Minibinder designs against UPF0301 protein CMJ70_06940

The starting design is a 93-residue minibinder: SERRFRKGDPDVRRAFDLFIELLVKHVPGFDADKARKLSDFVEALLDELDFELAVSVYPDEDSPAGALAIRFRLRIRAPDGEIRRFTFRLRLN

Its target is the Planctomycetota UPF0301 protein CMJ70_06940: MDSLRGQFLVASPHLPDPHFSRSVVFMLQHEPAGAVGVVLNRPTDNTIEDLWKHVSDESCSVTGSVHAGGPVAGPLMALHTNPDLSEREILPGVFVATDRDTLTQLIQGEESEFRLFSGYAGWSAGQLEEELRVGGWLTAPGASSLVFSDCEQLWKRVLDSIGIDLLSTVVDKVDIPQDPSLN

Predicted structure:
């Protein structure tokens, strides 16, 4: 299986793990040794402003929630769109940052689009591949427009896209007349 | 005769199950993995989207006497807001 870096994992409706029910995970790394991603659609009650006040002597005007990126504790992580502050580009125009100076500049700066994550999703060697094999996850191409989109319907939108694409493929493989009068 | 199914119809899940079963049986390359993916999509569709599934059984005019065909027409609202329409015809036996 090729690397899933930069793709979405979309939780099957039947996925039993409550940490990932109806989740969309953006994959940051997928190697033989394991995989790392962040859950895109788990905003928390903790605001970025409150978090920054607790970890810094400086205020900020940035609004928005800290997202729960997954069940594994780890340093704060940002996904963002500013190429001047990039640490690592995952998709064209989508960067990940964990460095304190970069996070500070994102939080104290201006108009860069970003999301802040506490925690991440991790898979050990072979674990993600087995979860895929048993149907726990579906995959979809990553897209910048979805990474930073509203979370409320994200799972549904991505899952629906997978279904629509699949139905379109079936039409191409079946000898079905394309008569509009029969639609 | 044609039967139509919409959101809230108590038989709609069964109609989609039949559709998927027939795709597995009759469409080359439509394996169990694709069936699971489509089933997951249908589960999301039934709860959230505006759709209509129409099912017809009719004599297949291009087959020997007694052959039947089934037609599925599915109209759904795609994630991009467009209305998408799919028509599938499957010859039975």
């Amino acid at each position: 299986m090729d690397s899933l870096r930069g793709q979405f994992l979309v939780a099957s409706p039947h996925l039993p793990d409550p940490h990932f029910s109806r989740s969309v995970v953006f994959m940051l790394q997928h190697e033989p040794a394991g995989a790392v991603g962040v859950v895109l659609n788990r905003p928390t009650d903790n605001t970025i402003e409150d978090l920054w006040k607790h970890v810094s002597d400086e205020s900020c005007s940035v609004t928005g929630s800290v997202h729960a990126g997954g069940p594994v504790a780890g340093p704060l992580m940002a996904l963002h769109t500013n190429p001047d502050l990039s640490e690592r580009e995952i998709l064209p125009g989508v960067f990940v940052a964990t460095d304190r100076d970069t996070l500070t500049q994102l939080i104290q700066g201006e108009e860069s689009e970003f999301r802040l994550f506490s925690g991440y999703a991790g898979w050990s060697a072979g674990q993600l591949e087995e979860e895929l094999r048993v149907g726990g996850w579906l995959t979809a191409p990553g897209a910048s427009s979805l990474v930073f989109s509203d979370c409320e319907q994200l799972w549904k939108r991505v899952l629906d896209s997978i279904g629509i694409d699949l139905l379109s493929t079936v039409v191409d493989k079946v000898d079905i007349p394309q008569d509009p009068s029969l639609n | 005769s044609e039967r139509r199914f919409r959101k809230g119809d108590p038989d709609v899940r069964r109609a989609f199950d039949l559709f998927i079963e027939l795709l597995v049986k009759h469409v080359p390359g439509f394996d169990a993995d694709k069936a699971r993916k489509l089933s997951d999509f249908v589960e999301a569709l039934l709860d959230e989207l505006d759709f209509e599934l129409a099912v017809s059984v009719y004599p297949d005019e291009d087959s020997p006497a007694g052959a039947l065909a089934i037609r599925f027409r599915l109209r759904i609202r795609a994630p991009d807001g467009e209305i998408r329409r799919f028509t599938f015809r499957l010859r039975l036996n």

Binder F19, L23, F30, L38, F86 and F88 gather around a hydrophobic helical stretch of the target, I164 to V171. The binder's second helix also reaches a more polar patch, where D40 hydrogen-bonds to target S12 and E48 pairs with target R22. All structures and outcomes here are a prediction model's reading of the interface, with nothing measured at the bench. Each design edits the baseline, the best binder so far.

Design 1. L45->F is predicted to destabilize the complex. L45, in the second helix, only grazes target K156, and with phenylalanine the model cannot place the binder reliably. The ring may be too bulky here.

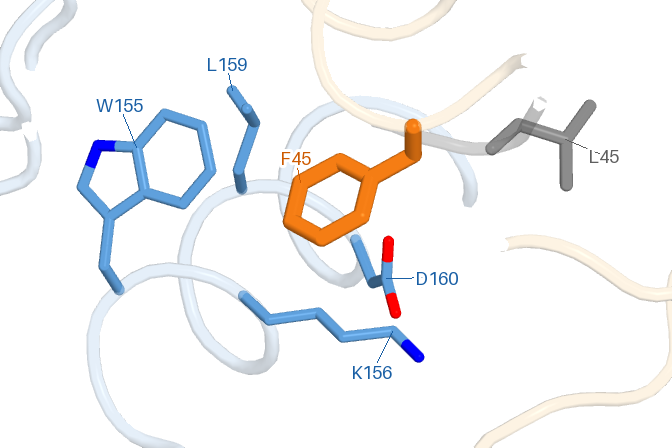
L45->F beside target K156 and L159, with the old side chain gray, the new one orange and target residues blue. Only one of the repeated predictions is pictured each time, with dashes for its possible hydrogen bonds; the text goes by what most predictions agree on, which may be fewer bonds.

Design 2. L49->R makes binding far more likely, by the model, and becomes the baseline. The loop leucine hardly reaches target K156 and D160, whereas arginine forms a salt bridge with D160 despite the like charge of K156. Binder T87 also gains a backbone hydrogen bond to target Q178. A polar side chain probably suits this charged surface better than leucine.

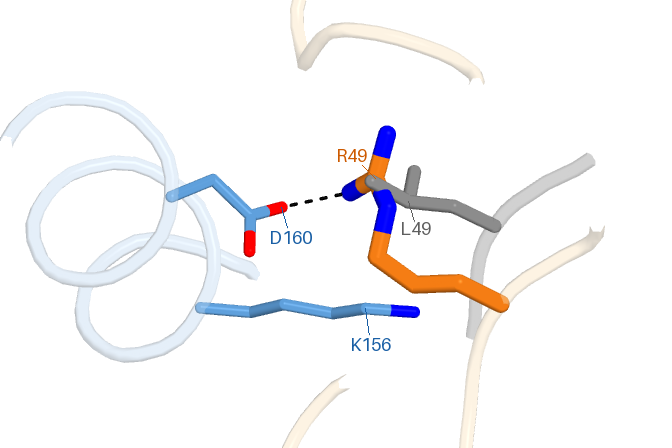
L49->R beside target K156 and D160.

Design 3. E43->V, R49->W, F86->N and L90->M are predicted to destabilize the complex greatly. No reliable pose emerges. Asparagine is a poor substitute for the ring lying on target L167 and V171, though any of the edits could contribute.

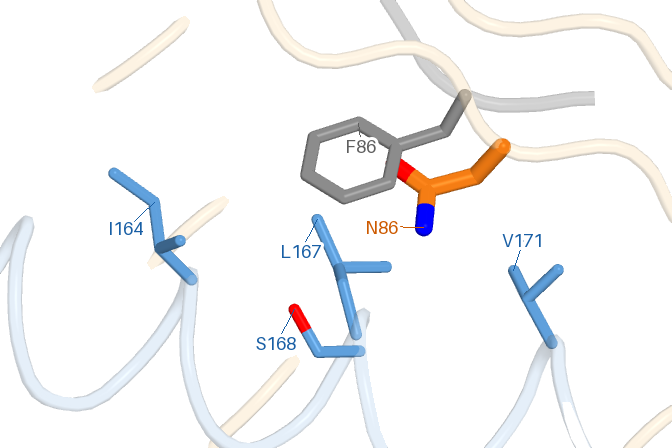
F86->N beside target L167, S168 and V171.

Design 4. With D40->G, the model finds binding far less likely. Glycine gives up the hydrogen bond to target S12 and most of the packing on P13 and L138, and the binder shifts. In this baseline, aspartate seems to help position the second helix.

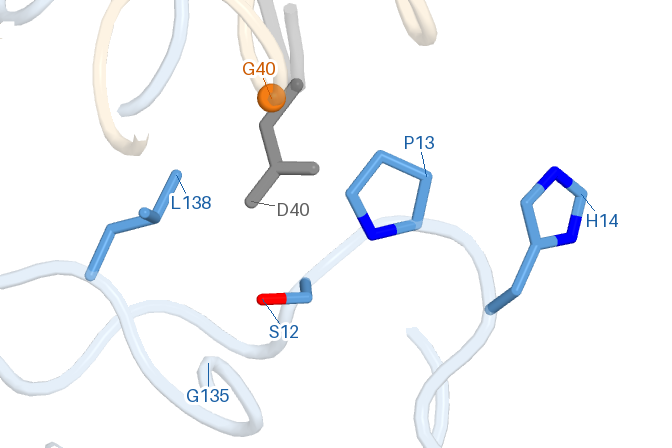
D40->G beside target S12, P13 and L138.

Design 5. V27->I, E43->F and E48->K bring a large predicted destabilization. The model settles on no dependable pose. E48 forms salt bridges with target R22 and K156 in the baseline, so charge reversal is a plausible cause, although it is not tested alone.

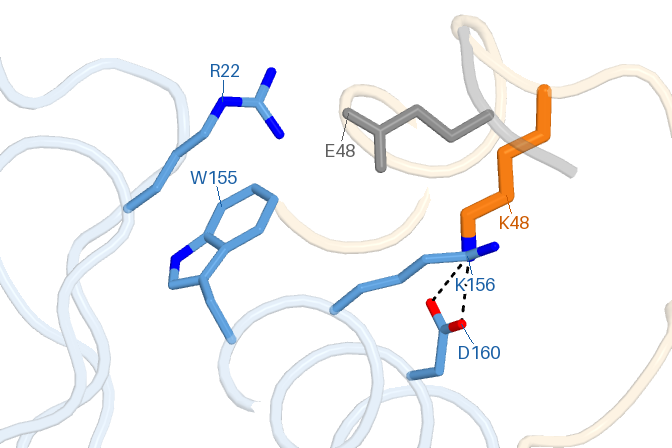
E48->K beside target R22 and K156.

Design 6. H26->Y lowers the modelled likelihood of binding. The first-helix histidine hydrogen-bonds to target D175, while tyrosine finds no lasting partner, perhaps because its hydroxyl lies too far out.

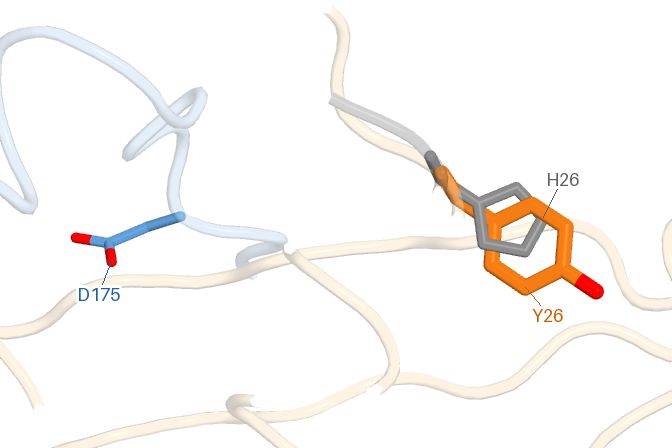
H26->Y beside target D175.

Design 7. V27->L, P28->S, R49->K and R84->E leave the design far less likely to bind, by the model. Lysine keeps the bridge to target D160, but leucine retains only V170 of the target patch V170, K173 and V174. S28 and E84 lose faint contacts. Looser packing of the loop at 27 may be part of the cost.

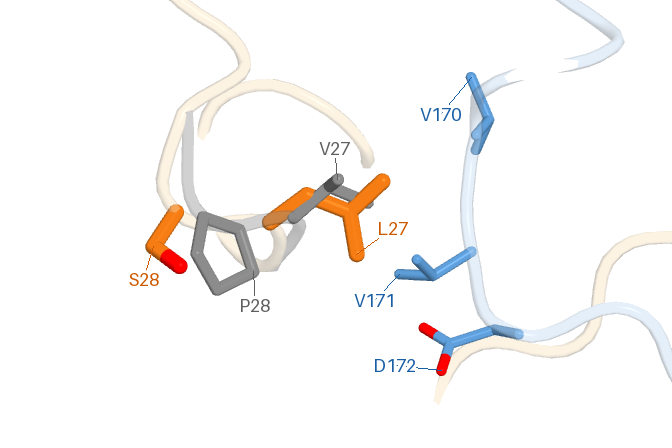
V27->L and P28->S near target V170 and V171, with the old binder laid onto the new pose.

Design 8. D40->H sharply destabilizes the predicted complex. Histidine still rests against target S12, P13 and L138 but lacks the hydrogen bond to S12, suggesting that filling the space is not enough.

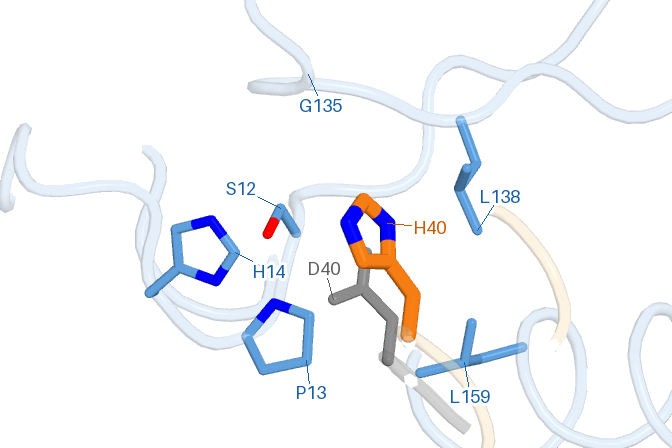
D40->H beside target S12, P13 and L138.

Design 9. For V27->F, the model rates binding far less likely. The ring touches target V170 but loses K173 and V174. This loop position appears to fit compact valine better than a large aromatic group.

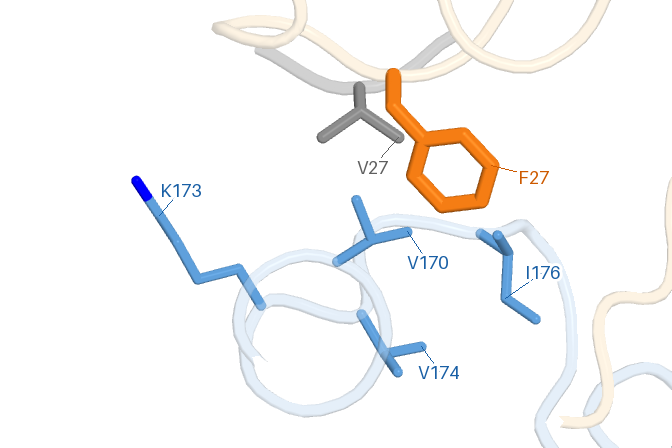
V27->F beside target V170, K173 and V174.

Design 10. D40->V, E43->Y, A44->F and R49->W are strongly destabilizing in the prediction. The binder has no trustworthy placement. The edits remove the polar partners of target S12 and D160 and add bulk near P13 and W155, and their effects cannot be separated.

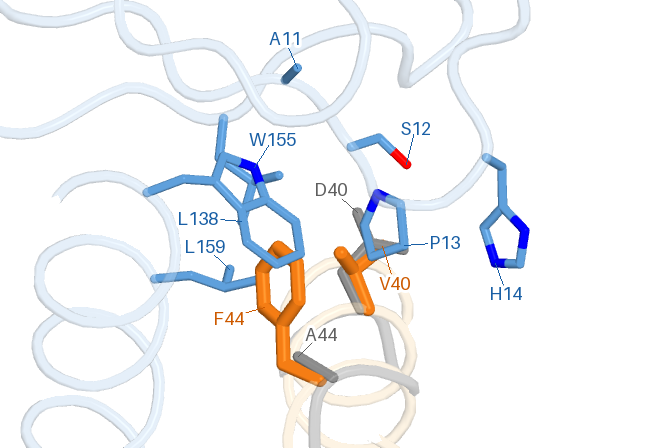
A44->F and D40->V near target S12, P13 and W155, with the variant laid onto the earlier design's pose.

Design 11. V27->M is less likely to bind, by the model. Methionine holds target V170 and K173 but misses V174. Its flexibility may explain why it costs less than phenylalanine.

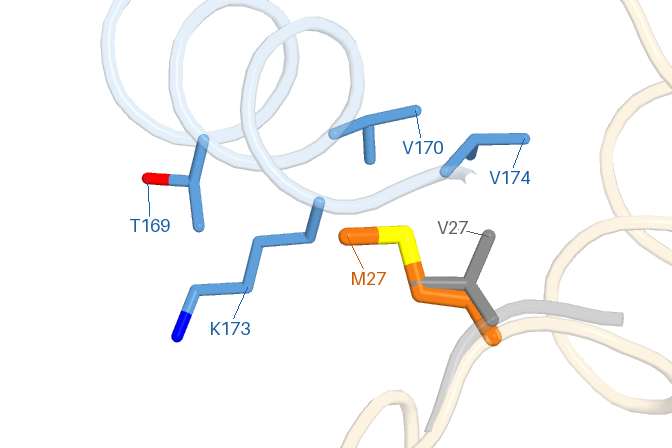
V27->M beside target V170, K173 and V174.

Design 12. Together, F19->Y, E43->F, E48->Q and R91->L are predicted to destabilize the complex greatly. Positions 19 and 43 keep their packing, and 91 stays peripheral. Glutamine preserves the backbone hydrogen bond to target K156 but loses the salt bridges to R22 and K156, again suggesting that the charge at 48 matters.

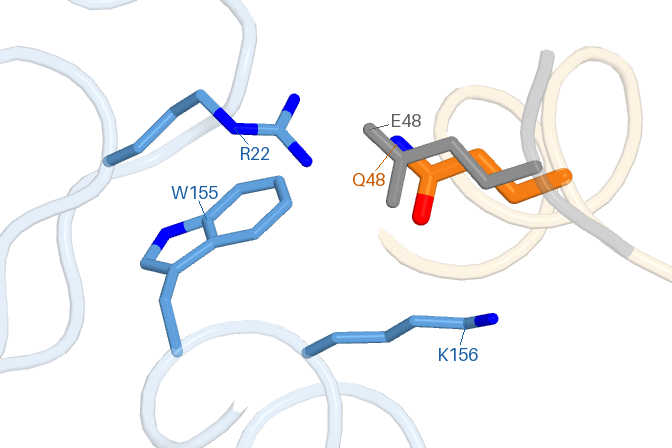
E48->Q beside target R22, W155 and K156.

Design 13. R49->E, R84->K and R91->L leave predicted stability about the same, and the baseline stands. None of the new side chains holds a steady target contact. The bridge to target D160 thus seems dispensable, and polarity at 49 may matter more than the sign of the charge.

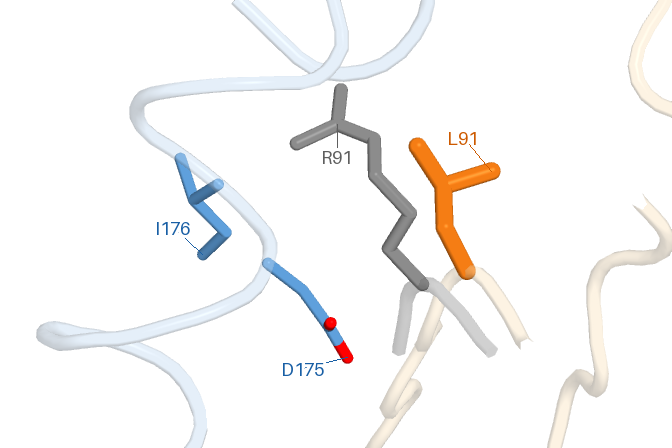
R91->L beside target D175 and I176.

Design 14. R91->K is about as likely to bind as the baseline, by the model, and is not kept. Lysine rests on target I176, which arginine only brushes, but this edge contact seems to add little.

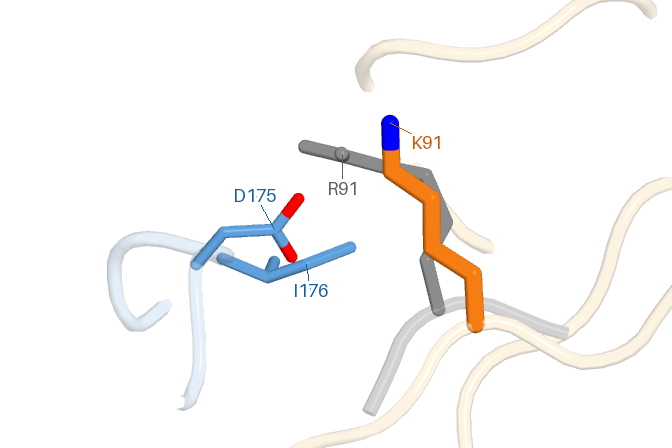
R91->K beside target D175 and I176.

Design 15. With L23->Y, R84->T and F88->Y, the modelled likelihood of binding falls steeply. No convincing pose remains. In the baseline, L23 meets target V170, and F88 sits among target L167, V170, V171 and V174. Burying hydroxyls there could be costly, though no edit is isolated.

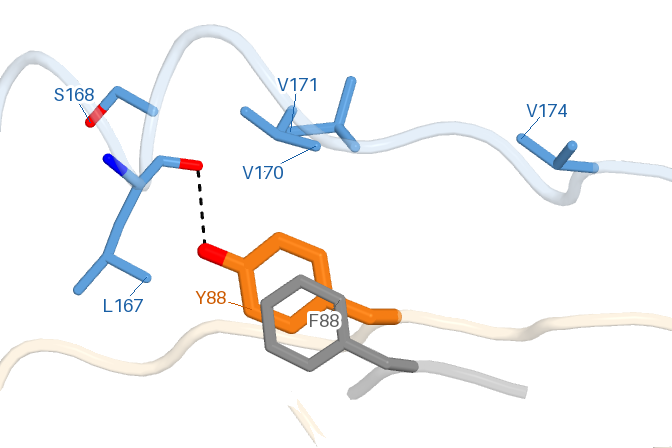
F88->Y beside target L167, V170, V171 and V174.

Design 16. The model expects R89->E to destabilize the complex. Arginine, on the fourth strand, lies against target I176 and D179 and hydrogen-bonds to Q178. Glutamate keeps none of this, perhaps because it is shorter and repelled by D179.

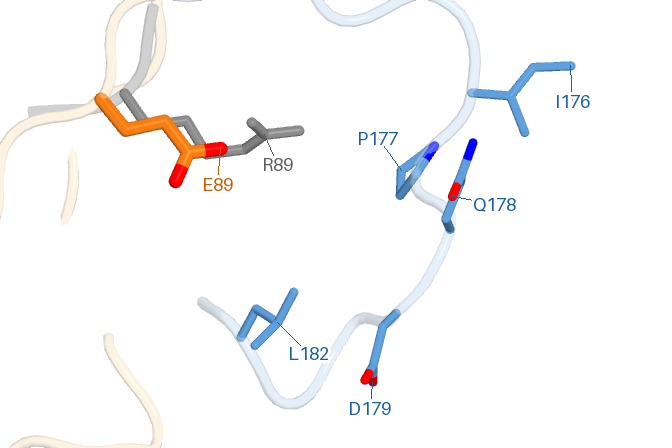
R89->E beside target I176, Q178 and D179.

Design 17. K37->Q, A44->Y, A78->L and P79->S are predicted to stabilize the complex, and all enter the baseline. Tyrosine keeps alanine's contacts with target W155 and L159 and adds hydrogen bonds to D160 and the K156 backbone. Serine also hydrogen-bonds to target D160, where proline only packs. Leucine settles against target I164, which alanine scarcely reaches, and glutamine stays on target L138. The gain plausibly comes from fuller packing and polar bonding around D160, but no single edit can claim it.

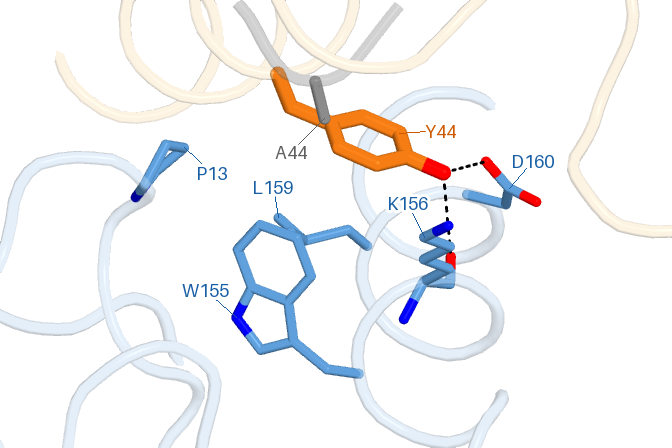
A44->Y beside target W155, K156, L159 and D160.

Design 18. D40->G, E43->D and R91->P make binding more likely, by the model, and are carried forward. D43 touches target H14 as well as P13, glycine only skims P13 and L138, and proline drops arginine's faint contacts. Binder Q37 gains a hydrogen bond to the target T139 backbone. D40 already lacks its bond to target S12 in design 17, which may make glycine cheaper than in design 4. The contacts do not single out the source of the gain.

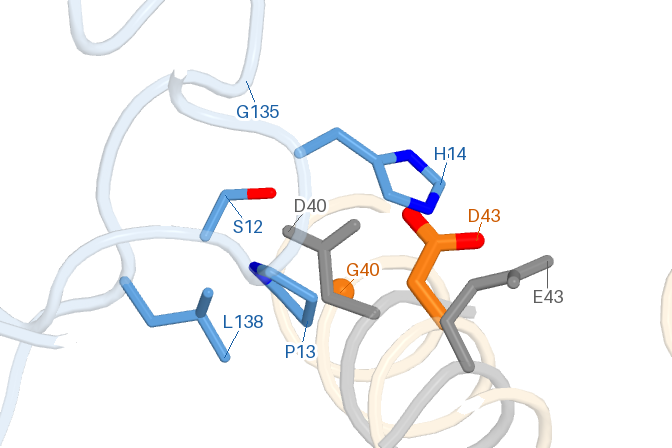
D40->G and E43->D beside target P13, H14 and L138.

The best overall is design 18, with a confidently modelled interface and a far higher predicted likelihood of binding than the start: SERRFRKGDPDVRRAFDLFIELLVKHVPGFDADKARQLSGFVDYLLDERDFELAVSVYPDEDSPAGALAIRFRLRIRLSDGEIRRFTFRLPLN

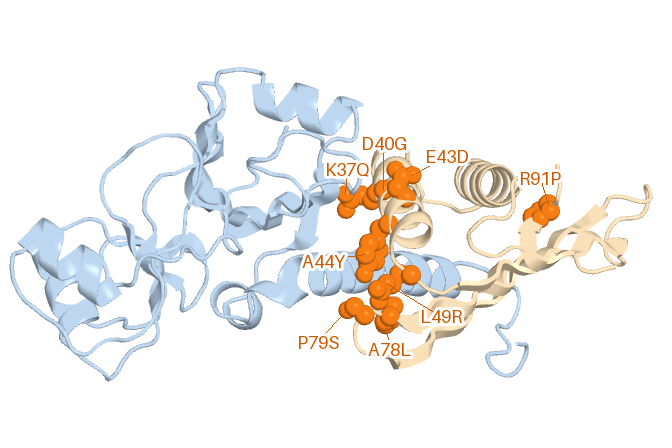
The final complex, with the target pale blue, the binder pale orange and side chains that differ from the start as orange spheres.

The predictions favor a binder that covers target I164 to V171 with hydrophobic side chains, notably F19, L23, F30, L38, F86 and F88, with compact valine at 27. At the charged patch, they favor an acid at binder 48 facing target R22 and a polar residue at 49. Binder Y44, L78 and S79 do well as a group, surrounding target D160 with packing and hydrogen bonds. Binder H26 and R89 are worth keeping, while 91 is tolerant.

The model disfavors larger side chains at binder 27, phenylalanine at 45, and combinations that put polar groups on the hydrophobic face or remove the negative charge at 48. Position 40 depends on context: aspartate is preferred while it bonds to target S12, and glycine is accepted only alongside other edits.